Student: The target is UPF0301 protein C5O18_09595, from Gammaproteobacteria.

Target sequence: MTLPDANLANQLLVAMPELDDGLFSRAVIYVFRHDKEGAAGLIVNHPSDVRFDHLLQEMRLPPLKPLARPEQPVLVGGPVHPELGFVLHRGHGPWTSTLLSGEDLAITHSRDVLDAISQGHGPEDYLVSLGYAGWAPGQLEQELADNAWLTAPASERVLFELPYETRWEEAIKQLGLDWRLMSHEVGHA

Starting minibinder: MFPDSYPDLSPEEFVRYFRVMEPEDVKKYLIENGVSLEEIESLPGLSEEDRELLKKYWREAEAERRR

Structure prediction before any mutation:
Amino acid sequence: MTLPDANLANQLLVAMPELDDGLFSRAVIYVFRHDKEGAAGLIVNHPSDVRFDHLLQEMRLPPLKPLARPEQPVLVGGPVHPELGFVLHRGHGPWTSTLLSGEDLAITHSRDVLDAISQGHGPEDYLVSLGYAGWAPGQLEQELADNAWLTAPASERVLFELPYETRWEEAIKQLGLDWRLMSHEVGHA
Amino acid sequence: MFPDSYPDLSPEEFVRYFRVMEPEDVKKYLIENGVSLEEIESLPGLSEEDRELLKKYWREAEAERRR
Repeated sequence: MTLPDANLANQLLVAMPELDDGLFSRAVIYVFRHDKEGAAGLIVNHPSDVRFDHLLQEMRLPPLKPLARPEQPVLVGGPVHPELGFVLHRGHGPWTSTLLSGEDLAITHSRDVLDAISQGHGPEDYLVSLGYAGWAPGQLEQELADNAWLTAPASERVLFELPYETRWEEAIKQLGLDWRLMSHEVGHA
Repeated sequence: MFPDSYPDLSPEEFVRYFRVMEPEDVKKYLIENGVSLEEIESLPGLSEEDRELLKKYWREAEAERRR
């Protein structure tokens, strides 16, 4: 397994089957920052018990009409600062506090994207999370060297379309791999 | 939560966000809010690594301003 020298921002980290680290077991993480100072990402397959429409009501942004997915949960993005909100979305919209990620994705932290969503003018494809996953300098690179993660291209299916519980297996499948063979290979090596 | 904008973050909010901001936005915050090195040293809630990174951004912002 070759460690990339390249920036992993705008890629997925897919937990190897034998990773047994609580929140990160079978996690799919969208990496939005990776440099010499560390990395940051959002888990995209771990729903919380908080509904997004209830979050909007708490922020005094009740939807003007039912959301496209009225039972949509807020996701657990990771253990760091669980009070911080993120909207990962397609398109580079006009919102104030946006981190661009690749050519077609962005993460917006500012209230204005939620206001747009509540009015029916938000991004068409998005997910909402609280908290994030962080890595200290060199930590992600070491975890890759230790075979804790696979890297995969970020895809619309995995980020926005598939049921949460299917995202891990699909991300592996899109690499042309079968997770059952990966687990047997590691266990029999 | 979701702030209105990065320049309006309180110091307590800023220390939570700067690791997930673009470096240029961090520098902009430091400049627009007039943050000094002394203030960075005294900010609560920062690890030593976070404090050193924030000082690095401060020095970069100062260098860019003096050009």

Tutor: Every structure and binding outcome here is computed by prediction rather than measured.

Student: In the first round, does the binder's E22P variant gain or lose predicted affinity relative to the starting design?

Tutor: Neither. Glutamate and proline both rest against the target's L99 from a binder loop, so the contact is preserved. The starting design remains the current lead.

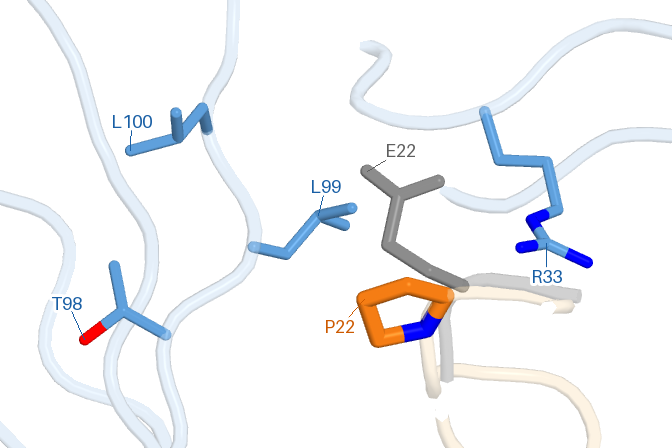
E22P near the target's R33, T98, L99 and L100, with the old side chain gray, the new one orange and target residues blue. Each close-up shows one of several predicted models, with close polar atoms joined by dashes; the text follows the consensus of the predictions, so the two can differ.

Student: True or false: E22R strengthens predicted binding.

Tutor: False; it gets weaker. Glutamate lies against the target's L99, but the arginine variant has no reliable placement. A long, positive side chain may fit poorly here, though that is only an inference.

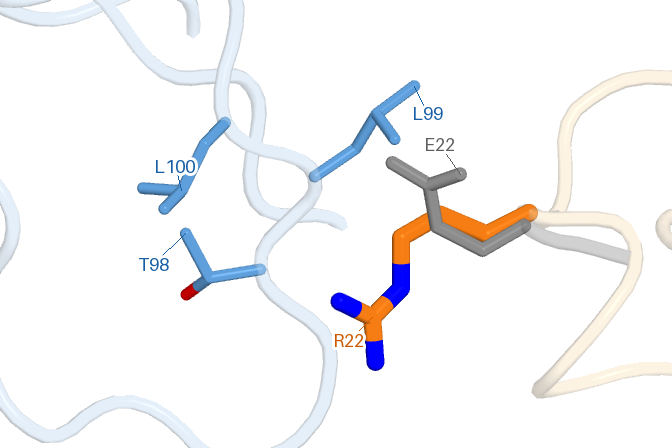
E22R beside the target's T98, L99 and L100.

Student: Does R16K cost us any predicted binding?

Tutor: No, it gains, and becomes the current lead. In the binder's first helix, lysine keeps arginine's salt bridge to the target's E83 and its packing against H81 and L84. Nonpolar contact with E83 passes from this position to the binder's M1. The slimmer side chain may supply the charge while leaving more room.

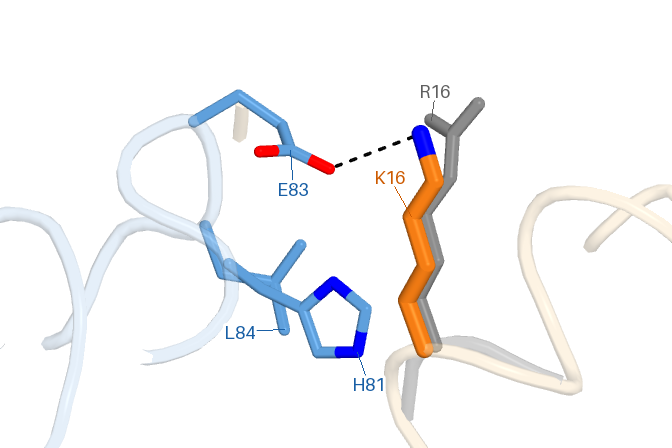
R16K with the target's H81, E83 and L84.

Student: Would you expect Y17S to loosen the binder's hold?

Tutor: Yes, the modelled hold loosens. From that same helix, tyrosine lies against the target's L84 and H109, whereas serine only grazes L84. The binder's V20 also loses H109. Serine is probably too small to cover this patch.

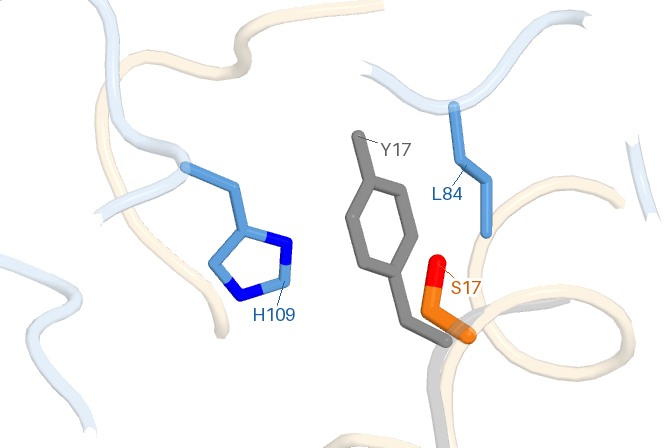
Y17S with the target's L84 and H109.

Student: If E22P went into the current lead, which now carries K16, would the complex be more or less stable?

Tutor: More stable, by prediction, so it is carried forward. Proline keeps the target's L99 but gives up a salt bridge that glutamate makes to R33 in this lead, and the binder's F2 loses the target's S110. Those changes don't explain a gain. Proline may stiffen the loop, but it was neutral earlier, so any benefit seems to depend on context.

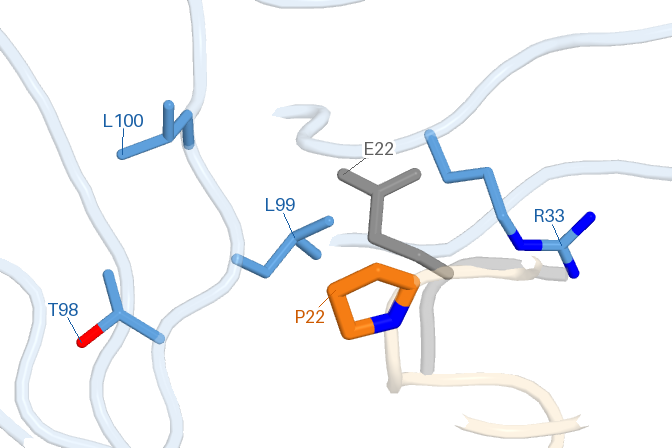
E22P with the target's R33, T98, L99 and L100.

Student: Does D4N gain or lose predicted affinity against the current lead?

Tutor: Neither, so D4 stays. Both side chains only brush the target's T96, S110 and R111 from the binder's opening loop, suggesting the charge matters little.

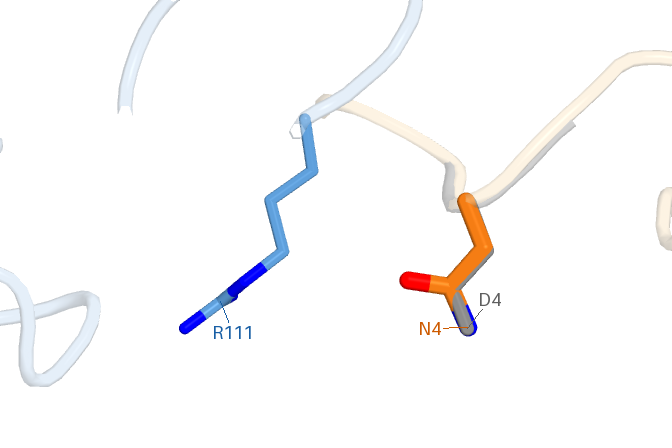
D4N near the target's R111.

Student: True or false: Y6Q improves predicted binding.

Tutor: False; it becomes much weaker. This loop tyrosine packs against the target's S97 and H109, with a backbone hydrogen bond to S97 and another hydrogen bond to H109. The glutamine variant cannot be placed with confidence. Glutamine can hydrogen-bond too, so the missing ring is a plausible cause.

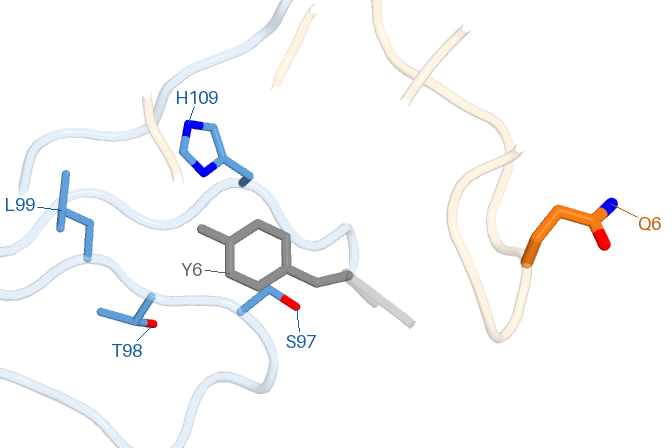
Y6Q, overlaid on the earlier design's pose, with the target's S97, T98, L99 and H109.

Student: Is K56E expected to cost any binding?

Tutor: No, predicted binding holds, and the lead keeps K56. A salt bridge from the binder's fourth helix to the target's E37 gives way to neighbouring negative charges. That pairing apparently contributes little, perhaps because water screens it.

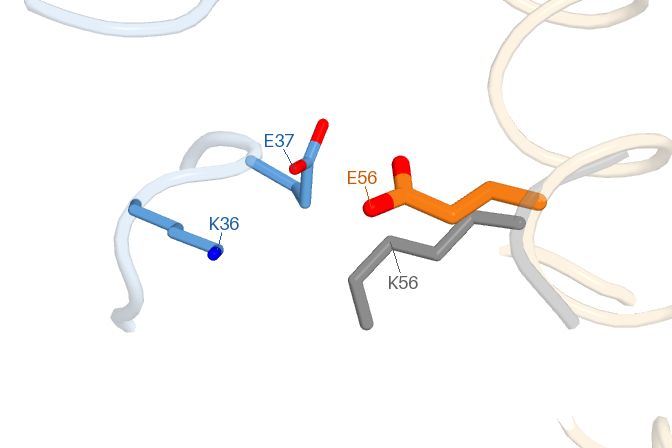
K56E near the target's K36 and E37.

Student: Would L53Y loosen the modelled hold?

Tutor: Yes, it loosens. Leucine and tyrosine both lean on the target's E37 from the fourth helix, so the contacts offer no explanation. The larger ring finds no new partner.

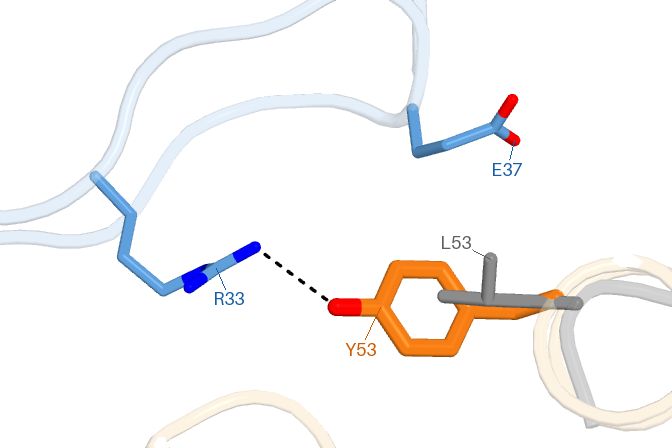
L53Y near the target's R33 and E37.

Student: With M1S, is the predicted complex more or less stable?

Tutor: Less stable. Serine preserves the backbone hydrogen bonds to the target's E83 and G85 but loses methionine's packing against E83 and L84. The binder's first residue seems to need a substantial nonpolar side chain as well as its backbone.

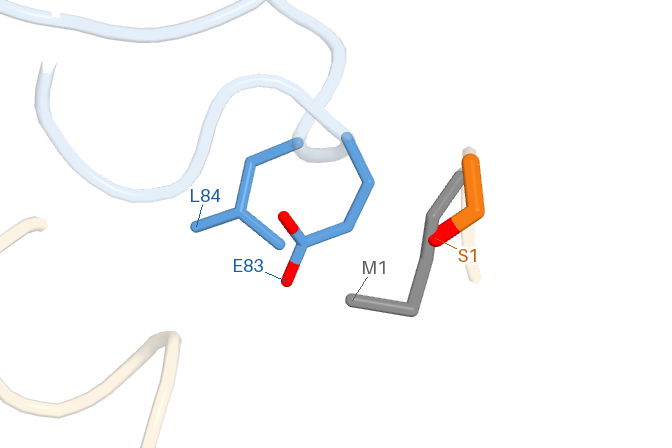
M1S with the target's E83 and L84.

Student: Can you tell me whether P3I gains or loses predicted affinity?

Tutor: It gains, and joins the current lead. In the opening loop, proline makes a backbone hydrogen bond with the target's R111. Isoleucine keeps that and both packs against H109 and bonds to its backbone, plausibly using the amide hydrogen that proline lacks. The binder's F2 also reaches the target's V128.

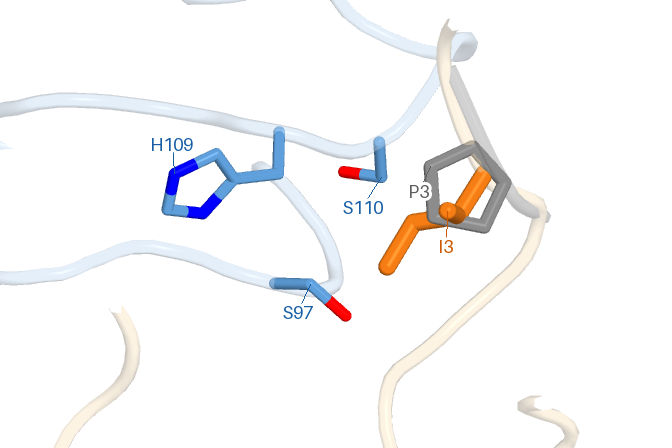
P3I with the target's S97, H109 and S110.

Student: True or false: S36T strengthens predicted binding.

Tutor: False; it is essentially unchanged, and S36 stays. Neither residue in this binder loop makes lasting contact with the target.

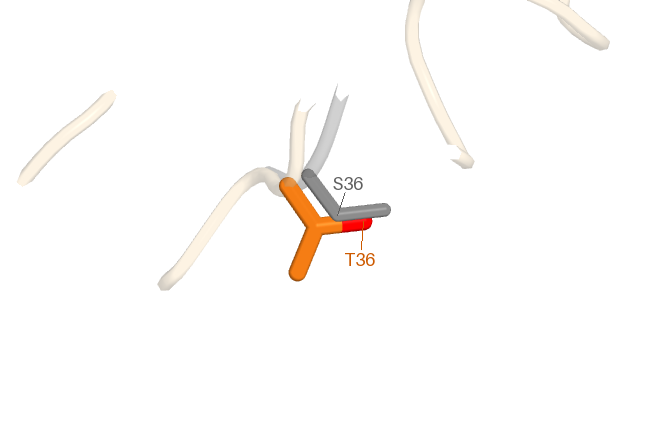
S36T, with no target residue close enough to be drawn.

Student: Does R19E cost anything in predicted binding?

Tutor: Yes, binding drops. Glutamate keeps this loop's backbone hydrogen bond to the target's R33, removes the like-charge pairing with it and adds a hydrogen bond to Y132. Farther off, the binder's M1 loses the target's L55. The local changes look favorable and don't account for the result.

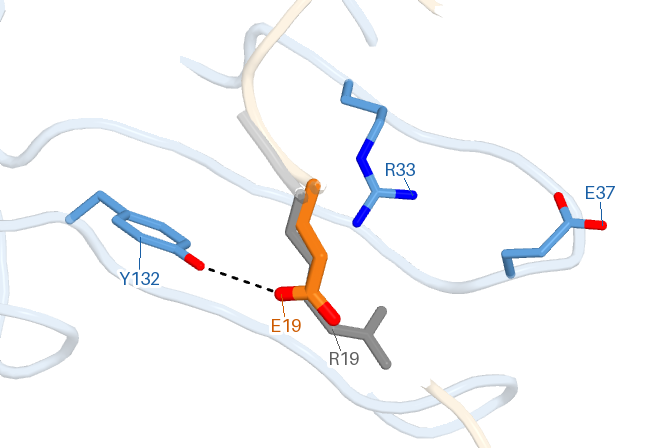
R19E with the target's R33, E37 and Y132.

Student: Would you expect I3V to loosen the hold?

Tutor: Yes, it is predicted to loosen. Valine keeps the backbone bonds to the target's H109 and R111 and still touches H109, but the binder's F2 loses the target's V128. Isoleucine's extra carbon may help seat its neighbour, so the backbone bonds are probably only part of its advantage.

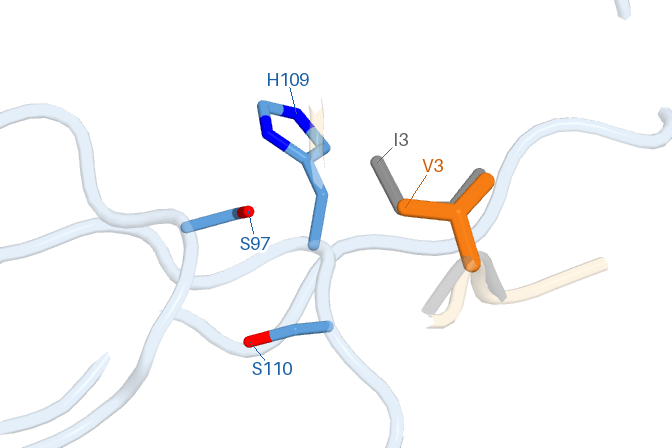
I3V with the target's S97, H109 and S110.

Student: If Y17H went in, would the complex be more or less stable?

Tutor: Much less stable, as modelled. Histidine keeps the target's L84 but loses H109. The binder's I3 gains contact with the target's S110, and its V20 a backbone hydrogen bond to H109, without making up the loss. Like serine, histidine fails to span L84 and H109, suggesting that tyrosine's reach matters.

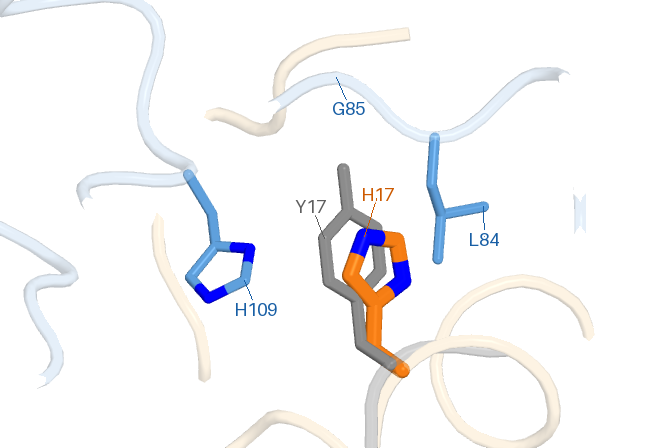
Y17H with the target's L84, G85 and H109.

Student: Does I3R gain or lose predicted affinity?

Tutor: It loses a great deal. Isoleucine packs against the target's H109 and bonds to the backbone of H109 and R111, while the arginine variant has no dependable binding position. Its length, or its charge near R111, may be responsible.

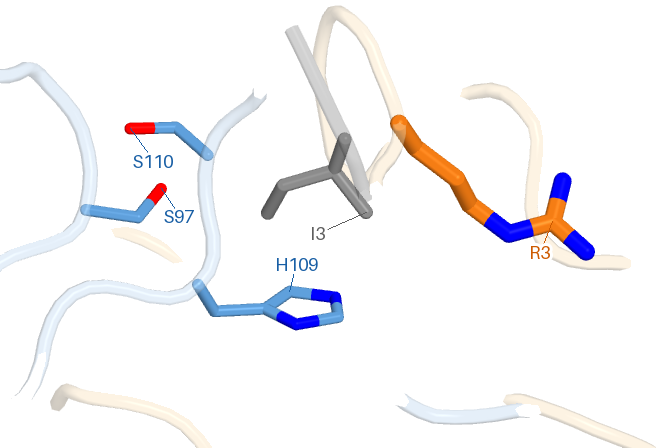
I3R with the target's S97, H109 and S110.

Student: Which design comes out best overall?

Tutor: The one carrying P3I+R16K+E22P. It is predicted to bind far better than the start, with a confidently modelled interface.

Its sequence: MFIDSYPDLSPEEFVKYFRVMPPEDVKKYLIENGVSLEEIESLPGLSEEDRELLKKYWREAEAERRR

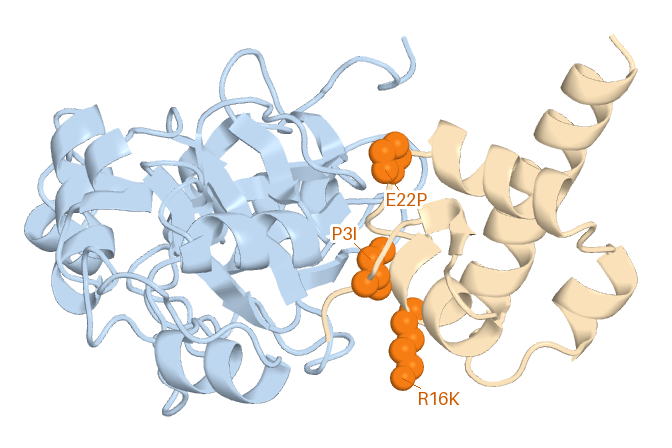
The whole final complex, with the target pale blue, the binder pale orange and side chains that differ from the start as orange spheres.

Student: What does this target want from a binder?

Tutor: The predictions favor a nonpolar opening segment that also pairs with the target's backbone. The binder's M1 bonds to the target's G85 and lies against L55 and L130, while isoleucine at binder position 3 bonds to H109 and R111. Between them, F2 nestles among the target's M59, F86, V87, L114 and V128, although no replacement tests it. The same caveat applies to the binder's V20, against the target's F32, F86 and Y132.

They also favor tyrosines at binder positions 6 and 17, both against the target's H109, lysine at 16 for the target's E83 and, in the K16 background, proline at 22 against the target's L99. Binder positions 4, 36 and 56 tolerate the replacements tried.

In the binder, the predictions argue against smaller or more polar side chains at 1, 3, 6 and 17, arginine at 3 or 22, glutamate at 19 and tyrosine at 53. Overall, they reward well-fitted packing and backbone pairing more consistently than matching charges.